Student: What surface does this antibody Fv cover on its target, acetone carboxylase from Micromonosporaceae?

The target sequence, possibly a single domain, is MVEELSPQCSAKGCRASAAWQLLWNNPKLHDPQYRKTWLACADHRVSLGAFLEARSFLREVTPFVSADDASIS

The starting Fv is VH: QVQLVQSGAEVKKPGSSVKVSCKASGGTFSDVVYSWVRQAPGQGLEWMGGIFPRSGKINYAQKFQGRVTITADESTSTAYMELSSLRSEDTAVYYCAREPDESTSPGAAMAVWGQGTLVTVSS VL: AIRMTQSPSSVSASVGDRVTITCRASQGIDDDLAWYQQKPGRAPKLLISTADDLESGVPSRFSGGGSGRGFTLTISSLQLEDFATYYCQQTDDVPFTFGQGTKVEIK

This is the structural model for those sequences.
């Protein structure tokens, strides 16, 4: 039996389940290929993405695949 | 909880060098930026530079370019700052600091600070 | 380098007063601004990041505002433990420069 913790949105104080991955780096501090990951619920995808985009930190936004979806094949 | 513990106070002569250590515990070491900030007696804070230990990427304030060397040792979770060709105006408290572990603050804000290391340069 | 200018240089106030400190950047820095409190003989303490994001454990009487070039730190009701020097720092571009500081003195 596999039991996984439900990853949560990275927005401060948000406890919603993640639906999106936002891959980012700060080019002033990190190598160009380094990626940090923020997780976002559907409600916070746009606001977290806009925060990173305004700073030119955002690199990729992809759907977050949960363990529940891992059985699809 | 993250803690930064710095090496002890030093008294140096003009023209010499000083190397201050900053040992991290209680959190990740490699995936956060460590910065060095100094404060001369009665003066404000001055950012000197910083390092991202995972890659070794370093930034220096131009004022210190050529005299400061910032390094990190992942095996000991320790950051270092070395300042060479010391002058009396380099007398200051030298702080190390780092960004928080939380991913909600992606900038260079410094949430965790070491206790400071007094470096006195005198003849 | 981006210059950061704080005002006032010092302020004397009574317990319960509202105190506002301003910080101006020499160029736009979006909301990439942090505020620190430093008491004598102590390391600085981060109060606010990204202009208005209050750090965990910091009392709610502290708040930040502004964007672009102009920023404020407000203490809504000054307490005795708020005697300290306050610094802003831009976190937009290296070197991550500080303002010169504002000393808050309790009358």
């Amino acid at each position: 039996m596999v039991e996984e913790l439900s990853p949560q949105c990275s927005a401060k104080g948000c406890r919603a389940s993640a639906a999106w991955q936002l891959l980012w780096n700060n080019p002033k501090l990190h190598d160009p290929q380094y990626r940090k990951t923020w997780l976002a619920c559907a409600d916070h995808r746009v606001s977290l993405g806009a925060f990173l985009e305004a700073r030119s930190f955002l690199r990729e936004v992809t759907p977050f695949v949960s363990a529940d979806d891992a059985s699809i094949s | 909880q993250v803690q930064l513990v710095q090496s002890g106070a030093e008294v140096k002569k003009p023209g010499s060098s000083v190397k201050v250590s900053c040992k991290a515990s209680g959190g990740t070491f490699s995936d956060v930026v460590y910065s060095w900030v100094r404060q001369a007696p009665g003066q404000g804070l001055e950012w000197m530079g910083g390092i991202f230990p995972r890659s070794g990427k370093i930034n220096y304030a131009q004022k210190f370019q050529g005299r400061v060397t910032i390094t990190a040792d992942e095996s000991t979770s320790t950051a270092y700052m070395e300042l060479s060709s010391l002058r009396s105006e380099d007398t200051a408290v030298y702080y190390c600091a780092r960004e928080p572990d939380e991913s909600t603050s992606p900038g260079a804000a410094m949430a965790v600070w070491g206790q400071g290391t007094l470096v006195t340069v005198s003849s | 380098a981006i210059r950061m200018t704080q005002s006032p240089s010092s302020v004397s106030a009574s317990v319960g007063d509202r105190v506002t400190i301003t910080c101006r950047a020499s160029q736009g820095i979006d909301d990439d601004l942090a505020w620190y409190q430093q008491k004598p003989g102590r390391a600085p303490k981060l109060l606010i990041s990204t202009a208005d994001d209050l750090e965990s454990g910091v009392p709610s009487r502290f708040s930040g505002g502004g964007s672009g070039r102009g920023f404020t730190l407000t203490i809504s009701s000054l307490q005795l433990e708020d005697f300290a020097t306050y610094y802003c720092q831009q976190t937009d571009d290296v070197p991550f420069t500080f303002g010169q500081g504002t000393k808050v003195e309790i009358k």

Tutor: It covers a loop with lysine, leucine, histidine, aspartate and tyrosine, an aromatic patch spanning strands and a helix, and nearby basic residues. All structures and binding effects here are computed, with no experimental measurements behind them. Numbering is sequential along each chain, not by an antibody scheme. Each round mutates the incumbent, the best design so far, and only a predicted gain replaces it.

Student: What happens with heavy Phe52→Met and light Asp32→Ala?

Tutor: Predicted binding is weaker. Heavy Phe52, in CDR-H2, rests against target His30 and Tyr34, while light Asp32, in CDR-L1, forms a salt bridge with target Arg55. The mutant cannot be placed reliably, so its contacts are unknown and neither mutation can be singled out.

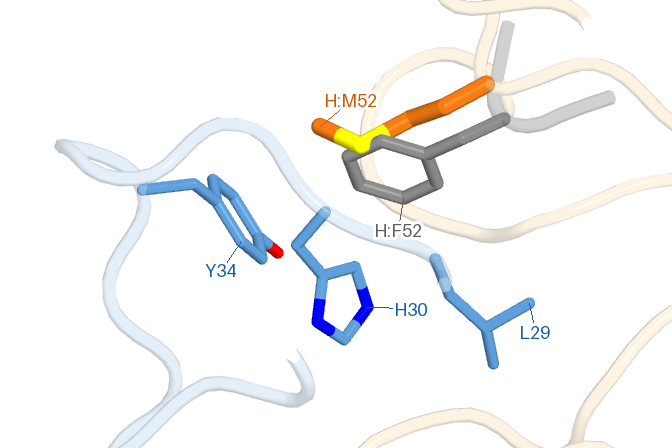
Heavy Phe52→Met near target Leu29, His30 and Tyr34, with the old side chain gray, the new one orange and target residues blue. Here and below, any dashes link polar atoms that lie close in one sampled model; only those that persist from model to model count as bonds in the text.

Student: And heavy Ser103→Gly with heavy Gly107→Ser, in CDR-H3?

Tutor: The prediction is about unchanged. Heavy 103 trades a backbone hydrogen bond to target Trp38 for a faint touch, and heavy Ser107 finds no lasting partner. Elsewhere, heavy Glu99 gains a salt bridge to target Lys36 and light Asp92 a backbone hydrogen bond to target Lys28, which may compensate.

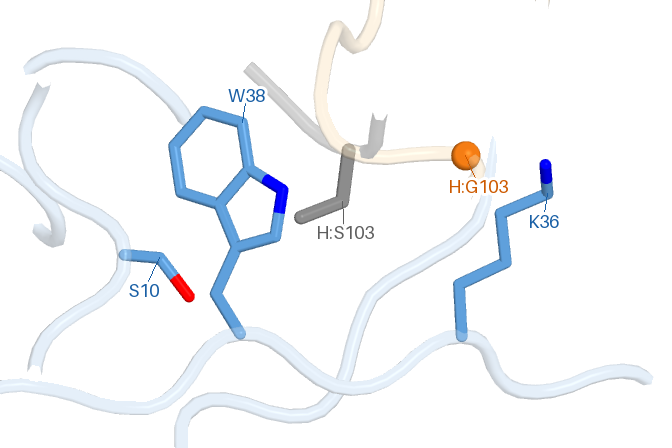
Heavy Ser103→Gly beside target Ser10, Lys36 and Trp38.

Student: What about heavy Ser55→Phe?

Tutor: The calculation disfavors it. This CDR-H2 serine hydrogen-bonds to target Asp31. Phenylalanine lacks the hydroxyl and may be too bulky here, though there is no dependable mutant structure to confirm that.

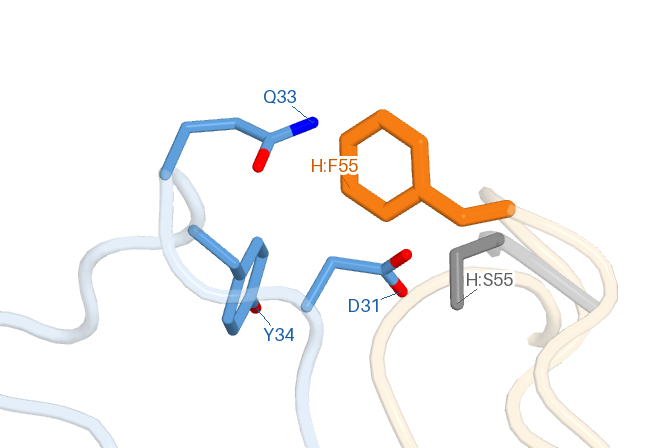
Heavy Ser55→Phe with target Asp31, Gln33 and Tyr34.

Student: How does light Asp30→Gln fare?

Tutor: It brings a predicted gain and becomes the incumbent. The aspartate grazes target Ala54, and the glutamine grazes target Arg55 as well. Such faint contacts do not explain the gain.

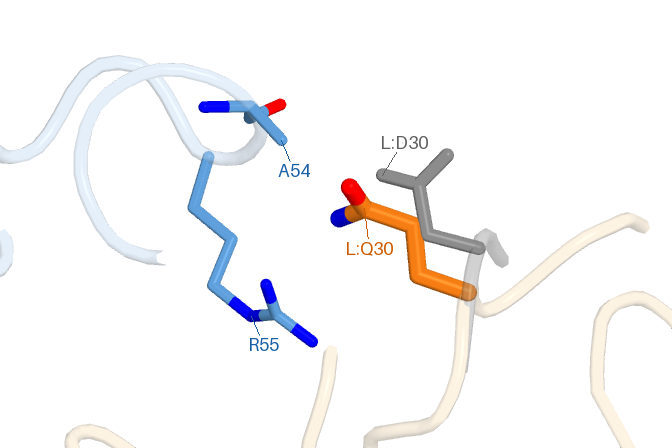
Light Asp30→Gln near target Ala54 and Arg55.

Student: Suppose the light chain takes Thr50→His, Asp53→Ser, Leu54→Gly and Asp93→Asn?

Tutor: That set is computed to be unfavorable. Light 50 still lies against target Phe51, and light 54 keeps its backbone hydrogen bond to target Lys12. But light 53 loses its salt bridge to target Lys12, as does light 93 with target Lys28. Removing the charges that complement these lysines is the likely cost.

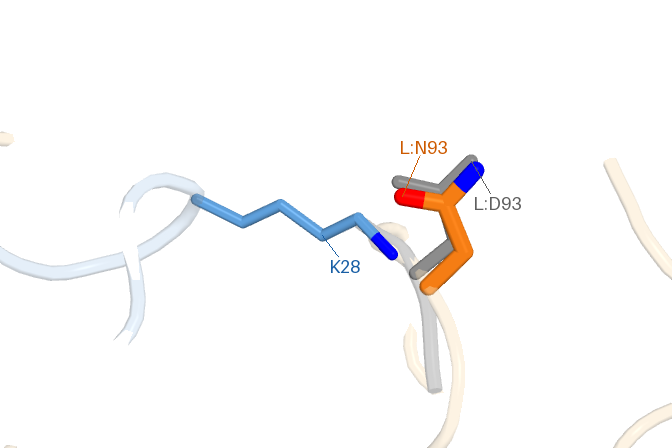
Light Asp93→Asn beside target Lys28.

Student: What of Asp31→Lys, Asp32→Gln, Asp53→Glu and Asp92→Glu, all in the light chain?

Tutor: The predicted loss is large. Light 31 and 32 give up their salt bridges to target Arg55, and the lysine probably repels it. Light Glu53 keeps its charge but hardly reaches target Lys12, so geometry may matter too. Light 92 exchanges a backbone hydrogen bond to target Lys28 for a salt bridge to target Arg55, apparently too little to compensate. Heavy Lys57 also loses its hydrogen bond to the backbone of target Pro27.

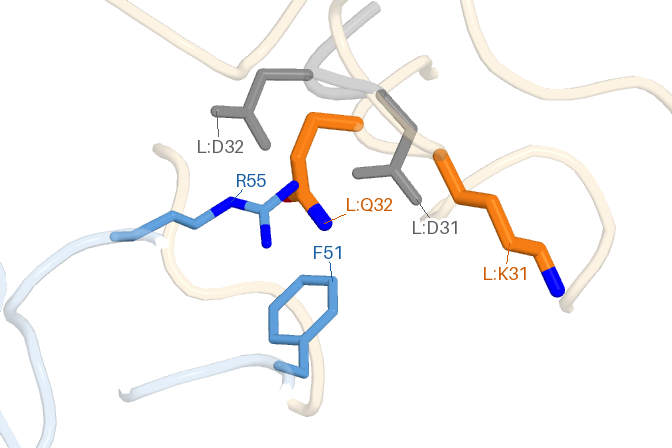
Light Asp32→Gln and Asp31→Lys with target Phe51 and Arg55.

Student: And heavy Asp31→Leu, Arg54→Val and Lys57→Asn, plus light Asp53→Glu?

Tutor: By the model, this design is far less likely to bind. In the incumbent, heavy Asp31 and Arg54 lean on target Tyr34, heavy Lys57 lies along target Leu29 and His30, and light Asp53 pairs with target Lys12. Shortening the arginine and lysine may loosen the hold on the target loop, but no trustworthy complex emerges.

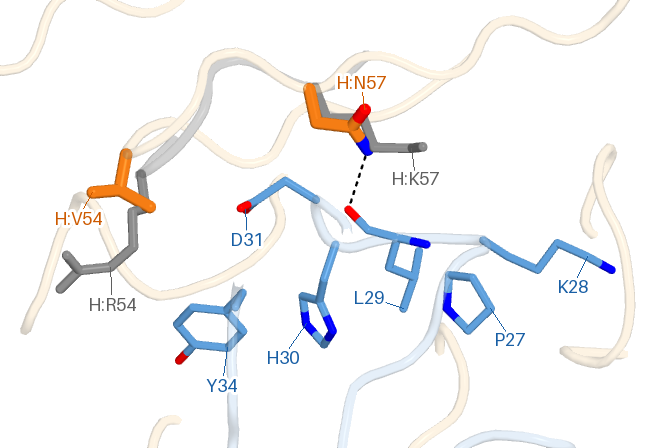
Heavy Lys57→Asn and Arg54→Val near target Pro27 through Asp31 and Tyr34.

Student: What does heavy Phe52→Thr do alone?

Tutor: It weakens predicted binding. Threonine still meets target His30 and Tyr34, and heavy Ser55 picks up loop contacts. However, heavy Asp31, Val33 and Asn59 lose their contacts with target Tyr34, Leu29 and Lys28, respectively. The larger side chain may seat the loop for its neighbors.

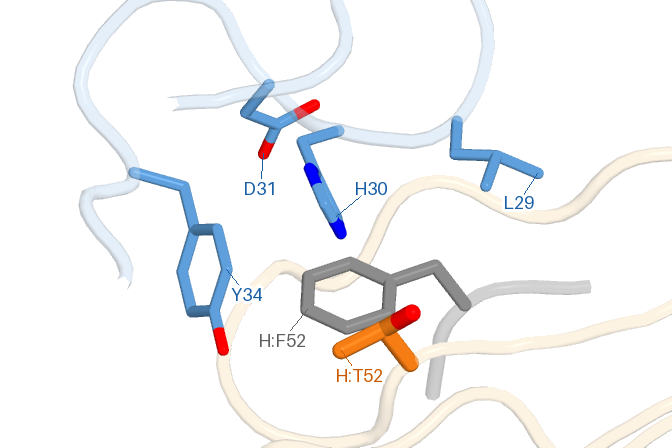
Heavy Phe52→Thr among target Leu29, His30, Asp31 and Tyr34.

Student: How about heavy Ser55→Gln with light Asp31→Lys?

Tutor: The pair is disfavored by the calculation. Heavy Gln55 touches target Asp31 and Tyr34 without serine's hydrogen bond, while light Lys31 replaces a salt bridge with a like charge near target Arg55. Either could be responsible.

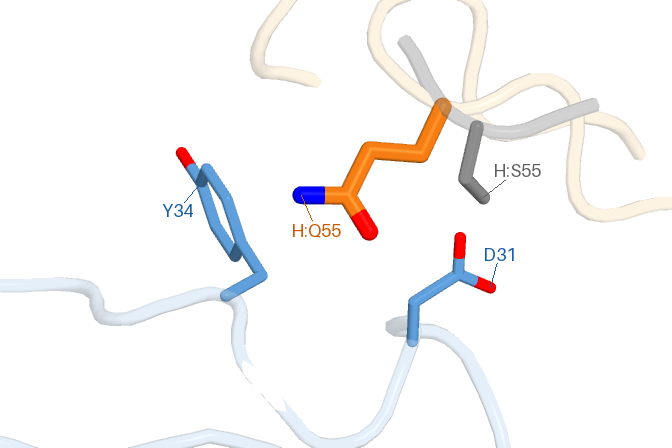
Heavy Ser55→Gln beside target Asp31 and Tyr34.

Student: And a round with light Asp32→Ala and Asp53→Asn?

Tutor: That gives a predicted loss. The neutral replacements cannot form the salt bridges to target Arg55 and Lys12, which probably outweighs new packing between heavy Ala108 and target Leu29.

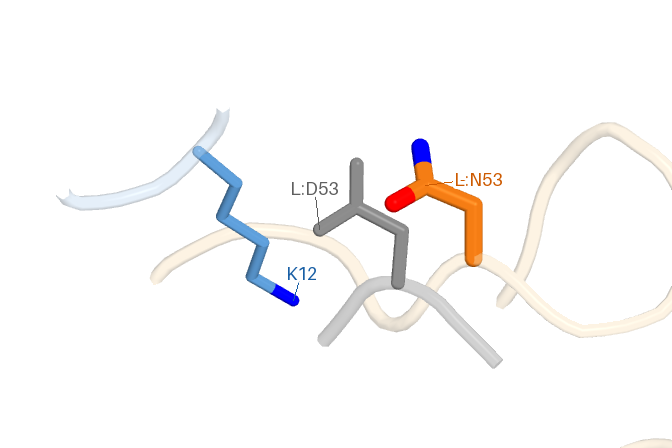
Light Asp53→Asn next to target Lys12.

Student: What follows from heavy Pro106→Ala?

Tutor: Predicted binding holds level, so the incumbent stays. This CDR-H3 proline sits among target Trp24, Trp38, Phe51 and Phe57. Alanine keeps all but the Phe51 contact, suggesting that a small nonpolar side chain suffices.

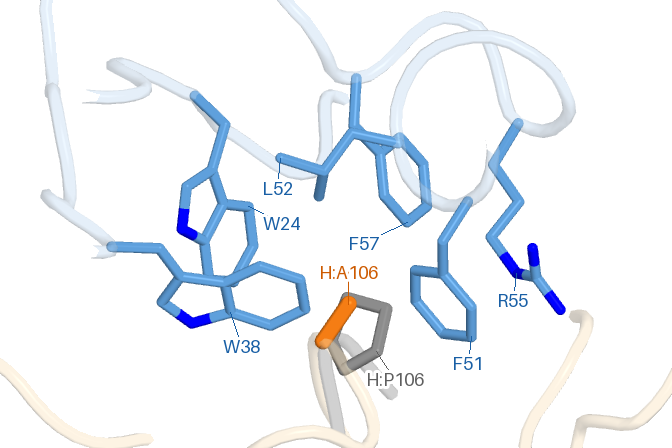
Heavy Pro106→Ala among target Trp24, Trp38, Phe51 and Phe57.

Student: What about heavy Phe52→Pro with heavy Pro106→Gly?

Tutor: Together they are computed to be unfavorable. Heavy Pro52 only skims target Leu29 and His30. Heavy Gly106 gains a backbone hydrogen bond to target Asn26 but has no side chain to offer the aromatic patch. Heavy Asp31 also leaves target Tyr34, and heavy Ser103 loses its bond to target Trp38. Poorer packing at either site could explain the result.

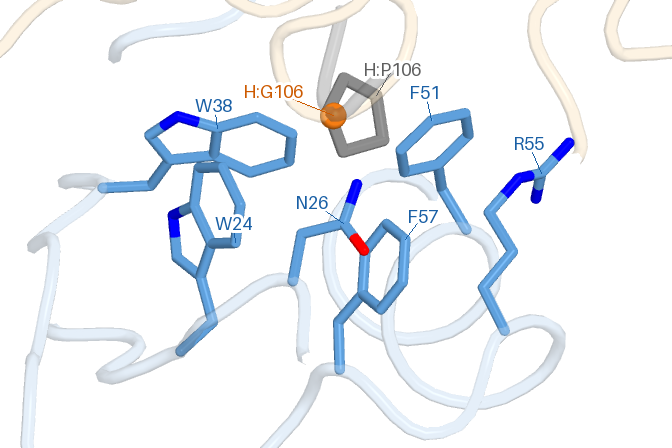
Heavy Pro106→Gly with target Trp24, Asn26, Trp38, Phe51 and Phe57.

Student: And heavy Phe52→Met with heavy Pro106→Val?

Tutor: The calculation finds little difference. Methionine preserves the packing against target His30 and Tyr34, although heavy Arg54 slips off that tyrosine. Valine keeps most of the aromatic contacts and adds a backbone hydrogen bond to target Asn26, while heavy Thr104 settles against target Trp38. Both mutated sites seem to accept hydrophobic substitutes of similar size.

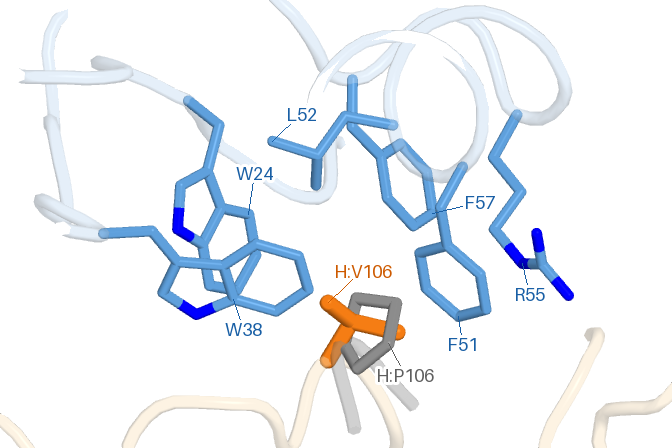
Heavy Pro106→Val against target Trp24, Trp38, Phe51 and Phe57.

Student: What comes of heavy Ser55→Pro, Thr104→Asn and Ala108→Tyr, with light Asp31→Thr?

Tutor: It is roughly a predicted tie, so none is kept. Heavy Asn104 reaches target Ser10, and heavy Tyr108 hydrogen-bonds to target Asn26 and covers target Leu29. Against that, heavy 55 and 103 lose hydrogen bonds, and heavy Pro106 leaves target Trp24 and Phe57. Light 31 now holds target Arg55 by a hydrogen bond instead of a salt bridge. These changes may cancel.

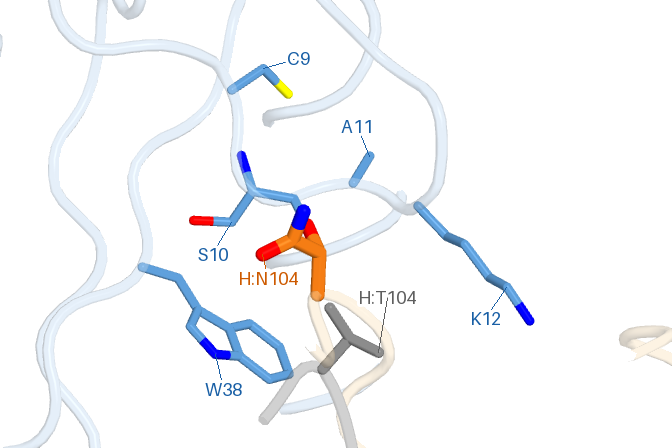
Heavy Thr104→Asn near target Ser10, Lys12 and Trp38.

Student: How do heavy Ser55→Tyr and the reversion light Gln30→Asp fare?

Tutor: Predicted binding is much weaker, and the complex is too uncertain to read. The reversion undoes an earlier gain, and tyrosine, like phenylalanine, replaces the small hydrogen-bond partner of target Asp31 with a bulky ring. Both plausibly contribute.

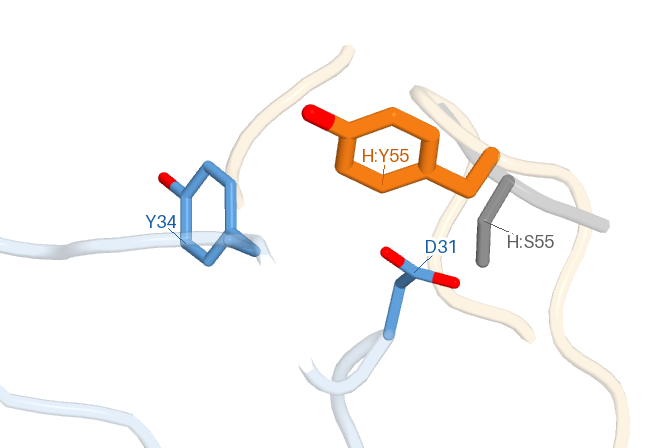
Heavy Ser55→Tyr beside target Asp31 and Tyr34.

Student: What about heavy Pro106→Ala, Gly107→His and Ala108→Ile, with light Asp31→Thr?

Tutor: The calculation favors this set, and it becomes the incumbent. Heavy Ala106 keeps the aromatic contacts, and heavy His107 presses on target Arg55 and Phe57, where glycine has no stable contact. Heavy Ile108 has no consistent partner, and light Thr31 again swaps the salt bridge to target Arg55 for a hydrogen bond. The histidine's packing is a plausible cause, but no round isolates it.

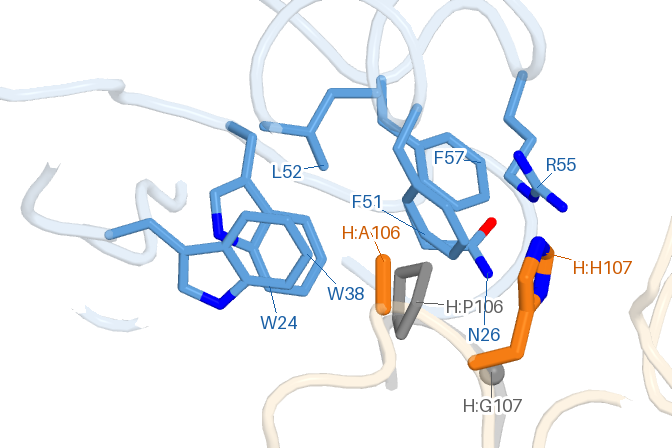
Heavy Pro106→Ala and Gly107→His with target Trp24, Trp38, Phe51, Arg55 and Phe57.

Student: And light Thr91→Asp with light Asp92→Gly, in CDR-L3?

Tutor: Predicted binding is stronger, so both are carried forward. Light 91 has no sustained target contact before or after, and light 92 loses its backbone hydrogen bond to target Lys28. The benefit may be indirect: heavy Ser103, Thr104 and Ala106 gain backbone hydrogen bonds to target Lys36, Trp38 and Asn26, respectively. Meanwhile, heavy Lys57 and Ser103 lose their bonds to target Pro27 and Trp38, and heavy Ala106 leaves target Phe51, so the contacts give no simple explanation.

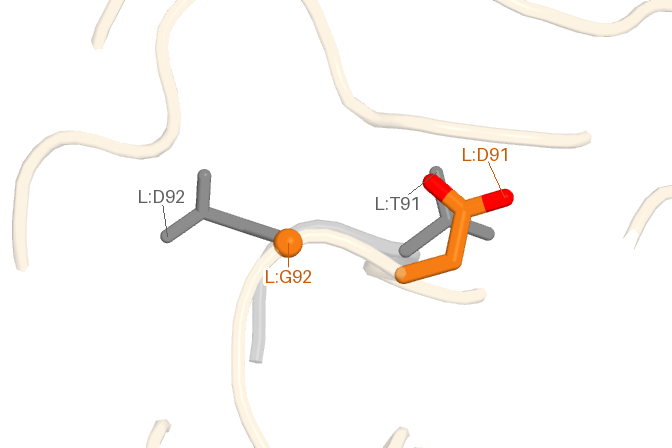
Light Asp92→Gly and Thr91→Asp, with no target residue near enough to draw.

Student: Which design is best overall?

Tutor: It is the incumbent from that round: VH: QVQLVQSGAEVKKPGSSVKVSCKASGGTFSDVVYSWVRQAPGQGLEWMGGIFPRSGKINYAQKFQGRVTITADESTSTAYMELSSLRSEDTAVYYCAREPDESTSAHIAMAVWGQGTLVTVSS VL: AIRMTQSPSSVSASVGDRVTITCRASQGIQTDLAWYQQKPGRAPKLLISTADDLESGVPSRFSGGGSGRGFTLTISSLQLEDFATYYCQQDGDVPFTFGQGTKVEIK

It carries heavy Pro106→Ala, Gly107→His and Ala108→Ile, and light Asp30→Gln, Asp31→Thr, Thr91→Asp and Asp92→Gly. Its predicted binding is far stronger than the starting design's, and its interface is modelled with confidence. Here heavy His107 rests on target Phe51, heavy Ile108 on target Leu29, and light Gln30 on target Arg55.

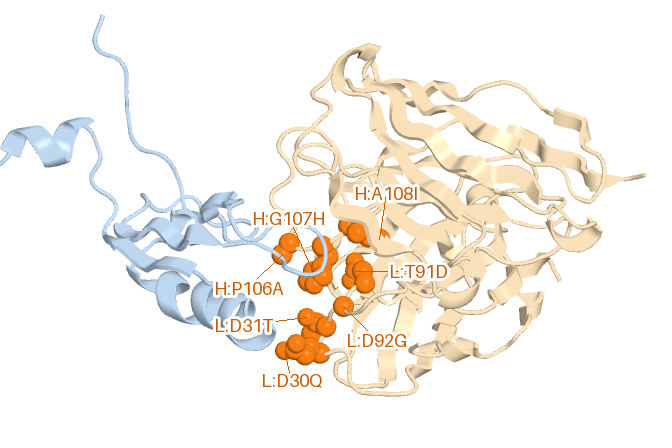
The whole final complex, with the target pale blue, the binder pale orange and side chains that differ from the start as orange spheres.

Student: So what does this target want from a binder?

Tutor: The predictions favor aspartates at light 32, 53 and 93, facing target Arg55, Lys12 and Lys28. More acid is not always preferred, since light 30 does better as glutamine and light 31 can be threonine. Along the target loop, they favor a large hydrophobic residue at heavy 52, a small one at heavy 55, and keeping the long heavy Arg54 and Lys57. At the aromatic patch, proline, alanine or valine suits heavy 106. Heavy His107 and Ile108, like light Asp91 and Gly92, are supported only in combination.

The calculations argue against an aromatic ring at heavy 55 or threonine at heavy 52. From combined mutations, and so less certainly, they also discourage lysine at light 31, proline at heavy 52 with glycine at heavy 106, and neutralizing light 32, 53 or 93.